# Reshaping a minibinder against an actinomycete DUF4873 protein

A lone tryptophan, following a proline in a loop, offered a broad aromatic surface beside strands rich in charged side chains. This site belonged to the target, a DUF4873 domain-containing protein from Actinomycetes, and the binder was a 93-residue minibinder. All structures and binding changes described here were computed, not observed in an experiment.

Target sequence: MSDDDEGYRGPAELVVDGETLAVEVLLDARHEPFDGRMHWSGRVLAHPRLTELLGTGGGRAEVRTPGHSAVGALSEPDPWDRFRITGTGPPPFPLDDPPPPASD

Starting binder: SVEELLRFLKDFRKELPPDEPIEVVPKEYSYGVSVSFRLKGIRYVIMIDTPFMYLFSKKRAGEKEPEDFLVPRNDEGLRKIRRRILRYLRENQ

Predicted complex (target, then binder):
Amino acid sequence: MSDDDEGYRGPAELVVDGETLAVEVLLDARHEPFDGRMHWSGRVLAHPRLTELLGTGGGRAEVRTPGHSAVGALSEPDPWDRFRITGTGPPPFPLDDPPPPASD
Amino acid sequence: SVEELLRFLKDFRKELPPDEPIEVVPKEYSYGVSVSFRLKGIRYVIMIDTPFMYLFSKKRAGEKEPEDFLVPRNDEGLRKIRRRILRYLRENQ
């Protein structure tokens, strides 16, 4: 088992409130102990249009990277104006190899 | 909880330069908590927004984006945060 291979930092498209934004994301994915499913989470780096659209609120958004996409939930921004985003299931970025079961 | 982070900073403040006051600003979110402070031209934020990790971030004045580090939510992770802050203090000033 290796949790150290499940990260992504890079460009993405964020589809939110009917608009597609070019953003940068910082994401990771891992199996959670509670449900044994893949979870992914992280931040959408500060983007003035996203702040304008959402203020301090949240909503659903699709994250797209080449060959991958997933819908996540945006939550209020952190002290760096980066919205938190989380999701369950296959992440919106490539994994090098699927992680082994958590027992290793 | 935010108190976990405040306790860490209470202990950590004993190791900071005595002539550099810090104002610790806690904040709560629907998904977690954070503490923020500035020290020697660097803004630091430590967040708990997952059950297992701290998200430690810092940004120097003039930089466009913060740097982020994920560390385990345990004493080892807090020691890594402490070491990074002390290293940045030496390097920045």
């Amino acid at each position: 088992m290796s949790d150290d291979d499940e990260g992504y930092r890079g460009p993405a498209e964020l589809v939110v409130d009917g608009e597609t934004l070019a953003v940068e994301v910082l994401l990771d994915a891992r199996h959670e102990p509670f449900d044994g499913r893949m979870h992914w989470s992280g931040r959408v780096l500060a983007h003035p249009r996203l702040t304008e659209l959402l203020g301090t609120g949240g909503g659903r958004a699709e994250v797209r990277t080449p060959g991958h996409s997933a819908v996540g939930a945006l939550s209020e921004p952190d002290p760096w104006d980066r919205f938190r985003i989380t999701g369950t299931g296959p992440p919106p970025f490539p994994l090098d190899d699927p992680p082994p079961p958590a027992s290793d | 909880s935010v108190e976990e982070l405040l306790r860490f900073l209470k202990d950590f403040r004993k190791e900071l330069p005595p002539d550099e006051p810090i104002e610790v600003v806690p904040k709560e979110y629907s998904y977690g908590v954070s503490v923020s402070f500035r020290l020697k031209g660097i803004r630091y934020v430590i967040m708990i927004d997952t059950p297992f990790m701290y998200l430690f971030s810092k940004k120097r004045a003039g930089e466009k984006e913060p740097e982020d580090f994920l560390v385990p939510r345990n004493d080892e992770g807090l020691r890594k945060i402490r070491r990074r802050i002390l290293r940045y203090l030496r390097e920045n000033q």

At the start, the binder laid strands and loops across the target's P79 and W80, while its D49 and D68 formed salt bridges with target arginines. Each mutant carried replacements in the binder and was compared with the working design, the best so far.

## M47→F and L70→F

The binder's M47 rested against the target's D78 and P79, while L70, on another strand, had no lasting target contact. With phenylalanine at both positions, predicted affinity rose, and this mutant became the working design.

F47 additionally reached the target's W80. F70 lay against target residues D5, L26, L27 and D28, with a backbone hydrogen bond to D5. The rings probably covered more surface, though their contributions could not be separated.

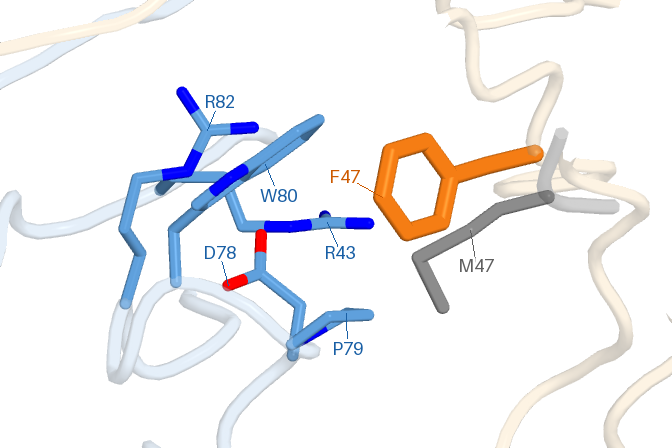
M47→F near target D78, P79 and W80, with the old side chain gray, the new one orange and target residues blue. The close-ups each come from a single predicted structure, whose polar contacts are dashed; the text follows the consensus of the predictions, so the two can differ.

## S30→Y, D49→E and E76→M

The binder's loop residue S30 made a backbone hydrogen bond to target E76. D49 formed salt bridges with target R43 and R84 and a backbone bond to R84, while the binder's own E76, in a helix, had no steady target partner. The mutant ranked worse.

Y30 and E49 preserved those interactions and M76 added none. Binder P66 lost a backbone bond to target R9, but the contacts offered no clear explanation.

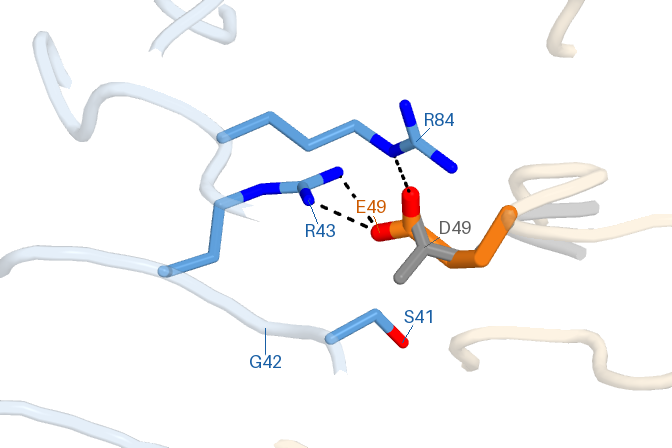
D49→E beside target S41, G42, R43 and R84.

## F52→L and F70→A

F52, in a binder loop, leaned on target E32, and F70 covered the target's D5 and L26 through D28. Shrinking both left the mutant behind in the prediction.

Neither L52 nor A70 held a steady contact, and binder L55 parted from target R43. Lost packing was the likely cost.

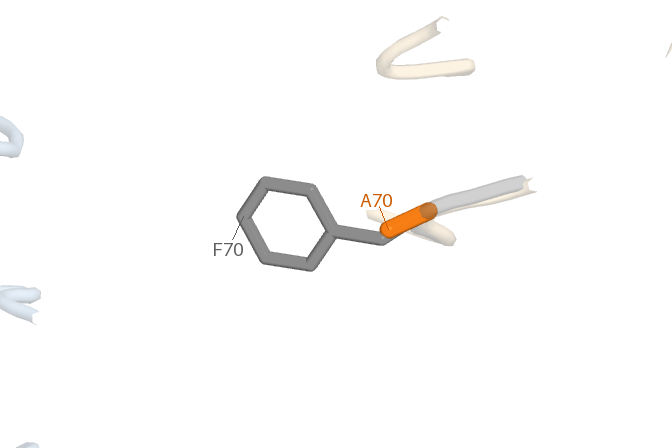
F70→A, with the old binder laid onto the new pose and no target residue close enough to draw.

## Y31→S and F70→D

The binder's Y31 nestled among target S75, E76 and R84 and hydrogen-bonded to the E76 backbone, while F70 occupied the patch around target L26. Predicted affinity fell sharply.

The mutant could not be placed reliably on the target. Removing both rings, and putting an acid near the target's leucines and D28, plausibly undermined the interface.

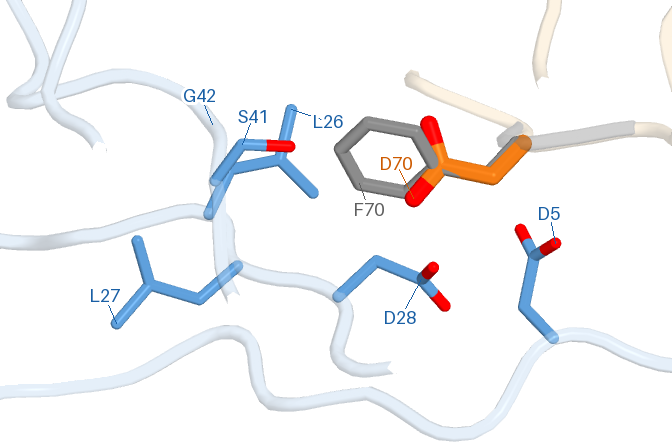
F70→D, with the mutant laid onto the earlier design's pose near target L26, L27 and D28.

## F47→Y and V71→P

Binder F47 sat against the target's D78, P79 and W80, whereas V71 only grazed target D5. These replacements were predicted to destabilize the complex.

Y47 merely brushed that loop and target R43, and P71 scarcely reached target R30. The hydroxyl may have fitted poorly, or proline, which lacks a backbone NH, may have disturbed its strand.

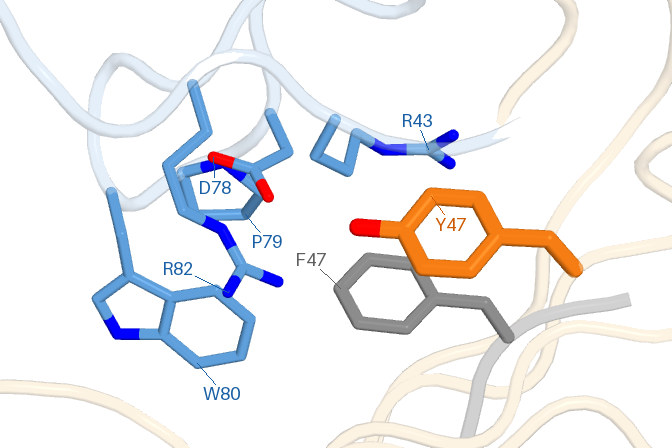
F47→Y near target R43, D78, P79 and W80.

## R43→F, D49→V and K80→H

The binder's R43 lightly touched target P79 and W80, its D49 paired with target R43 and R84, and its K80 lay against target D3. This mutant ranked far worse.

No dependable pose emerged. Valine could offer the arginines neither charge nor a polar side chain, but any of the replacements might have contributed.

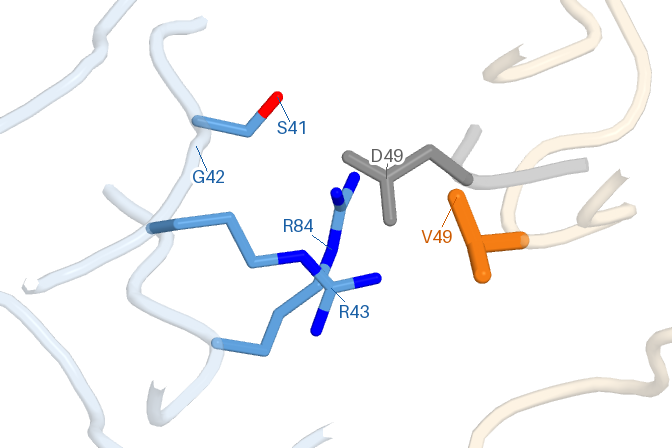
D49→V near target S41, G42, R43 and R84.

## Y29→K and E65→D

Binder Y29 rested on target E76, and binder E65 sat near the like-charged target E24. The mutant came out behind in the prediction.

K29 formed a salt bridge with target E76, and D65 made no steady contact. However, the backbone bonds from binder S30 to target E76 and from binder P66 to target R9 disappeared. Better charge matching apparently did not compensate.

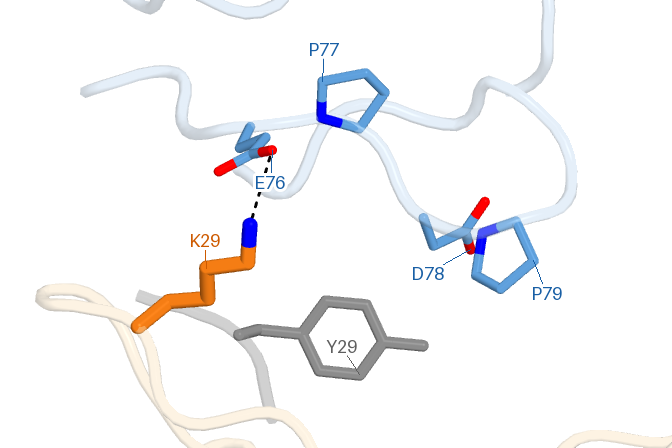
Y29→K beside target E76, P77, D78 and P79.

## V71→A

V71, next to F70 on a binder strand, made only glancing contact with target D5. Trimming it raised predicted affinity, and alanine was carried forward.

A71 had no steady target contact. The gain belonged to this replacement alone, yet the contacts did not account for it.

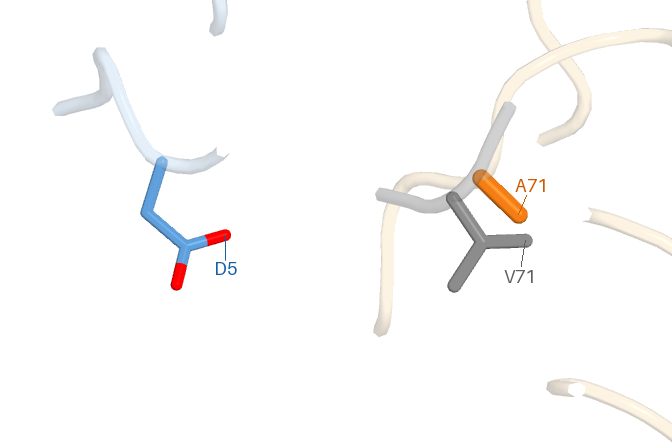
V71→A near target D5.

## E20→Y and D49→H

The binder's loop residue E20 had no regular target partner. D49 now held a salt bridge to target R43 and a backbone bond to target R84. The pair ranked better and entered the working design.

Y20 stayed out of contact. H49 kept the backbone bond, packed against target G42 and R84, and hydrogen-bonded to target S41 and the G42 backbone. Binder Y31 traded its bond to target E76 for one to target R43. Histidine's compact polar ring probably suited this spot, although it was not tested apart from Y20.

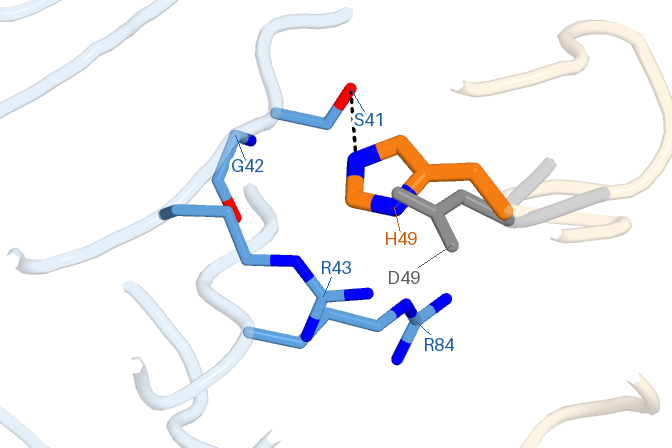
D49→H among target S41, G42, R43 and R84.

## H49→Y and E76→I

H49 was lodged among target S41, G42 and R84, while the binder's E76 just brushed target M1. The mutant fell far behind in the prediction.

Y49 retained the G42 and R84 contacts and bonded to target R43, but lost S41. Binder Y31 gave up its own bond to that arginine, and I76 found no partner. The larger ring may have disrupted the local hydrogen bonding.

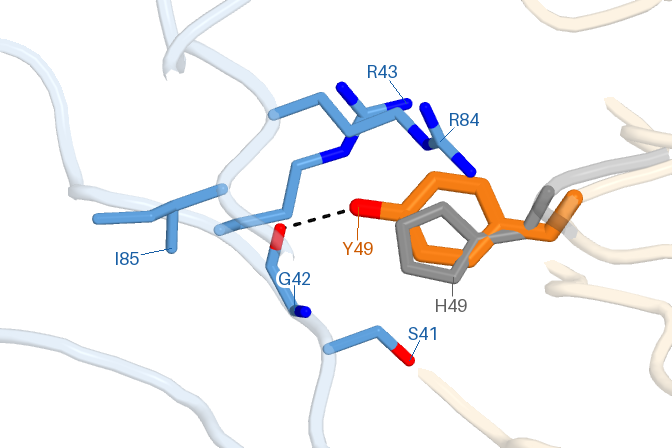
H49→Y beside target S41, G42, R43 and R84.

## K59→F and F70→Y

Binder K59 lay along target W80, and F70 contacted target L26, L27, D28 and G42. Together the replacements were predicted to destabilize the complex greatly.

F59 still met W80. Y70 hydrogen-bonded to the L26 backbone but left L27 and G42. Binder R43 and F47 also lost target P79, and binder S57 lost W80, suggesting a shifted fit that the new bond could not offset.

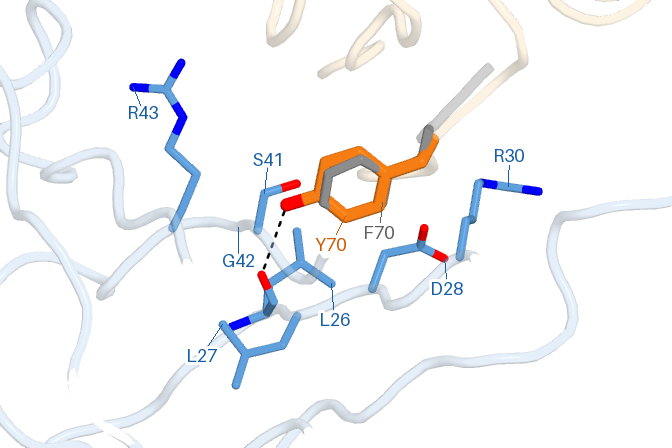
F70→Y near target L26, L27, D28 and G42.

## Y31→H, F52→I and P66→S

The binder's Y31 bonded to target R43 and packed against S75, E76 and R84. Its F52 touched target E32 and F34, and its P66 touched target W80 and R82. Predicted affinity dropped.

H31 kept the packing but bonded to the E76 backbone instead of R43. I52 lost F34, and S66 exchanged packing for hydrogen bonds to target R9 and R82. Reduced nonpolar contact may have outweighed the polar gains.

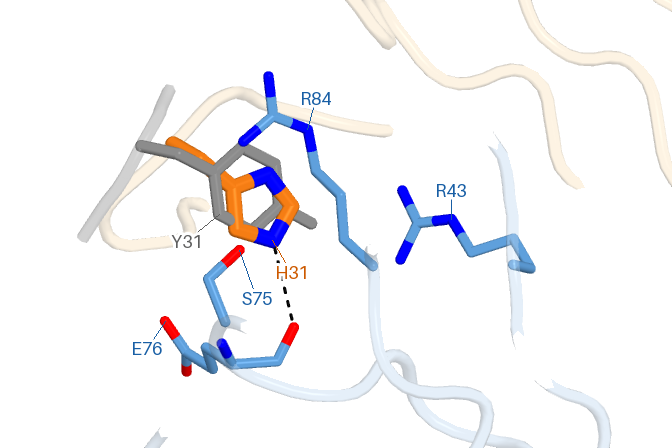
Y31→H among target R43, S75, E76 and R84.

## D11→E, S30→D and P72→S

Binder D11, in a helix, had no steady target contact. S30 made its backbone bond to target E76, and P72 skimmed target R30. This combination came out ahead in the prediction and became the working design.

E11 remained out of contact. D30 kept the backbone bond and packed against E76 despite their like charges, while S72 hydrogen-bonded to target R30. That bond was a plausible benefit, but no mutant isolated it.

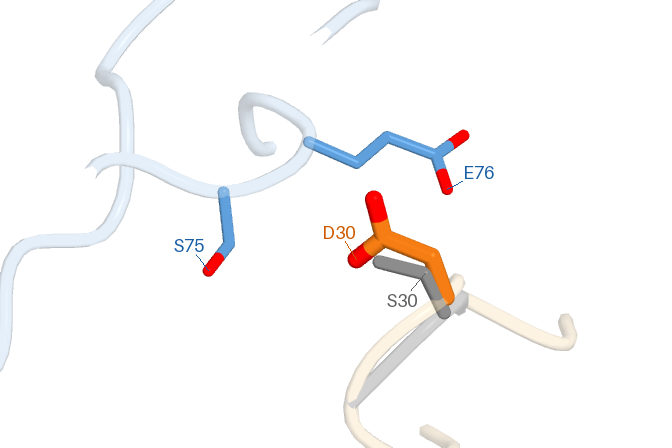
S30→D beside target S75 and E76.

## H49→E

H49 linked the binder to target S41, G42 and R84 through hydrogen bonds and packing. With glutamate there, the design ranked far worse.

E49 bonded to S41 and formed salt bridges with target R43 and R84, but lost G42 and the packing on R84. Binder F70 also lost a backbone bond to target R30. This lone replacement suggested that histidine's fit mattered more than complementing the arginines' charge.

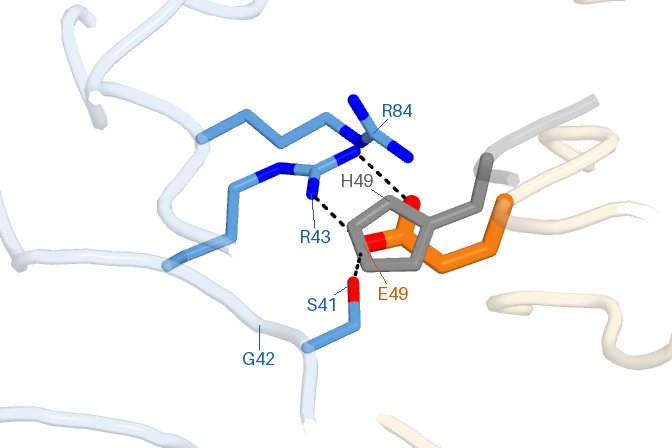
H49→E near target S41, G42, R43 and R84.

## K27→N and Y29→W

On the binder's first strand, K27 grazed target E76 and Y29 rested against it. Predicted affinity declined.

N27 made no steady contact, and W29 met target T56 instead. Binder D30 lost its hold on target E76, and binder Y31 its bond to target R43. The bulkier ring may have displaced the adjoining loop.

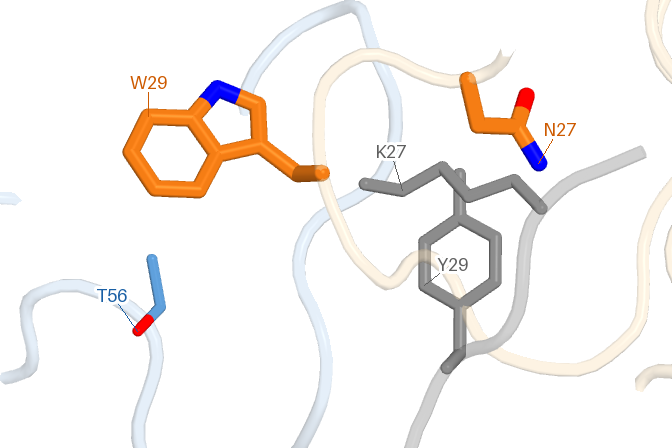
Y29→W and K27→N near target T56, with the old binder laid onto the new pose.

## Y31→Q and K80→Y

Y31 held its place against target R43, S75, E76 and R84, while the binder's K80 now had no lasting target contact. The prediction put this mutant far behind.

Q31 made backbone bonds to target E76 and R84 but lost the ring's packing and the R43 bond. Binder Y80 found no partner, so losing Y31 seemed the likelier cause.

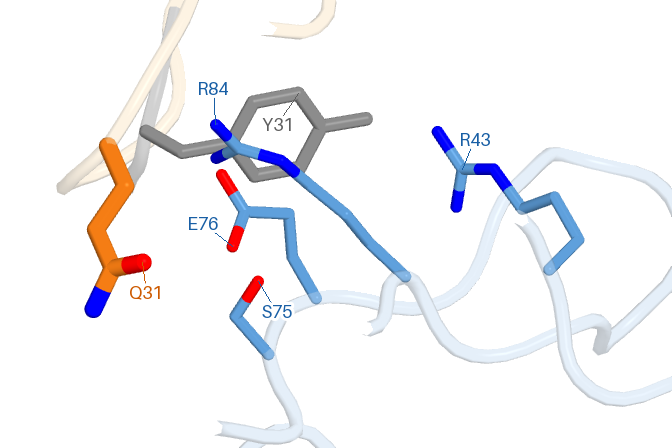
Y31→Q among target R43, S75, E76 and R84.

## T50→I and K80→R

Binder T50 lightly touched target S41, R84 and T86, and binder K80 was unengaged. The result ranked worse.

I50 packed against target S41, and R80 formed a salt bridge with target D4. Meanwhile binder F52 slipped from target F34 to H39, and F70 lost its backbone bond to target R30. The new contacts perhaps came at the expense of better ones.

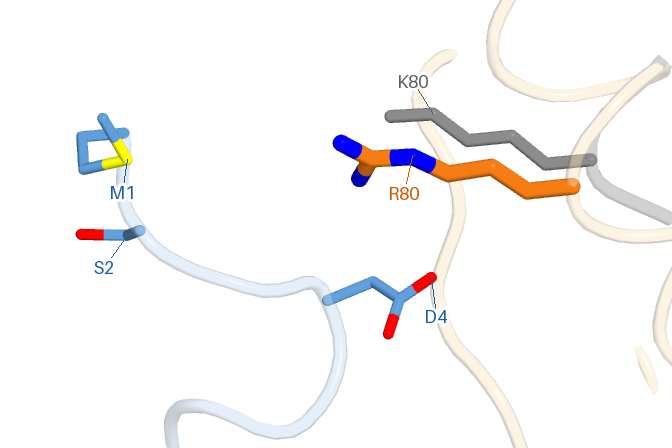
K80→R near target M1, S2 and D4.

## D30→E and F52→L

Binder D30 packed against target E76 and bonded to it through the backbone, while F52 lay on target E32 and F34. These replacements were predicted to weaken the complex.

E30 kept only the backbone bond, and L52 retained both partners. Slightly poorer packing was possible, but the contacts explained little.

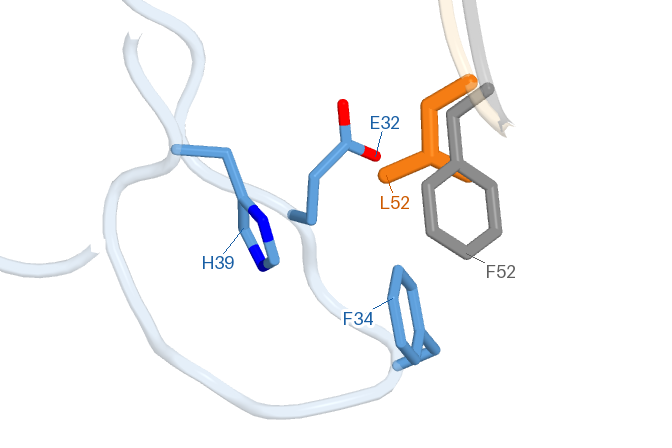
F52→L beside target E32, F34 and H39.

## D30→E and K59→P

Binder D30 adjoined target E76, and K59 ran along target W80. Predicted affinity fell steeply.

No trustworthy pose was found. Since E30 had allowed one alongside L52, suspicion fell on proline, which could both distort the strand and remove the long side chain from W80.

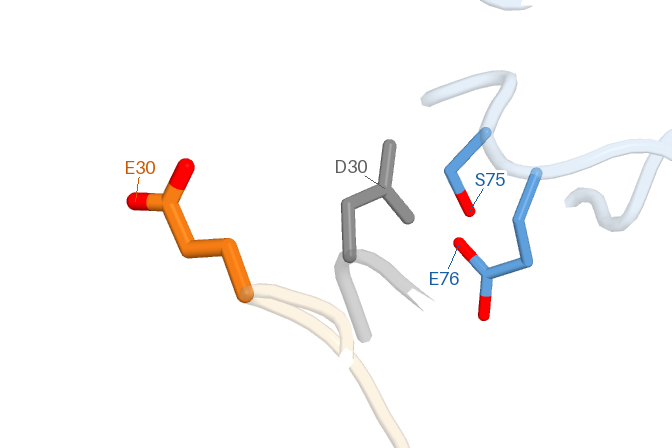
D30→E near target S75 and E76.

## The best design

The best design combined D11→E, E20→Y, S30→D, M47→F, D49→H, L70→F, V71→A and P72→S. It ranked far better than the start, with a confidently predicted interface.

Final binder: SVEELLRFLKEFRKELPPDYPIEVVPKEYDYGVSVSFRLKGIRYVIFIHTPFMYLFSKKRAGEKEPEDFFASRNDEGLRKIRRRILRYLRENQ

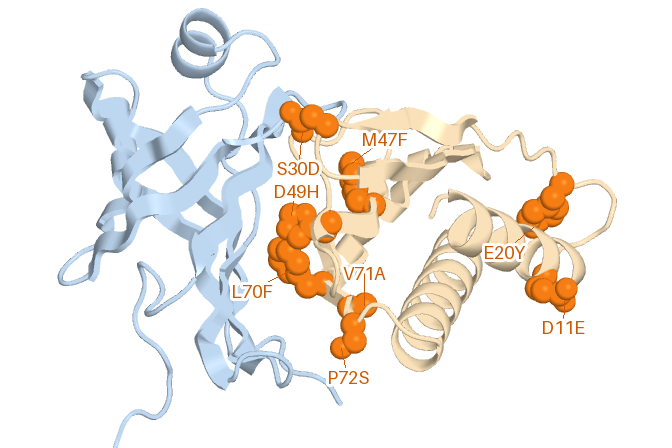
The final complex, with the target pale blue, the binder pale orange and side chains that differ from the start as orange spheres.

## What the target wanted from a binder

The predictions favored well-fitted rings. The clearest case was binder position 49, where histidine against target S41, G42 and R84 far outranked glutamate. Evidence from combined replacements supported tyrosine at 31 among target R43, S75, E76 and R84, and phenylalanine at 47 on target D78 and P79, at 52 on target E32 and F34, and at 70 on target L26, D28 and G42.

Around these, the favored binder covered target W80 with V45, S57, K59 and P66, and held target E76 with Y29 and D30. Its D68 paired with target R82, and its small polar S72 with target R30. Alanine was preferred to valine at 71.

The predictions argued against removing the rings at 31 and 70, adding hydroxyls at 47 and 70, enlarging the rings at 29 and 49, or introducing strand prolines at 59 and 71, although all these came with other replacements. Nor did they reward new salt bridges that came at the cost of existing packing and backbone hydrogen bonds.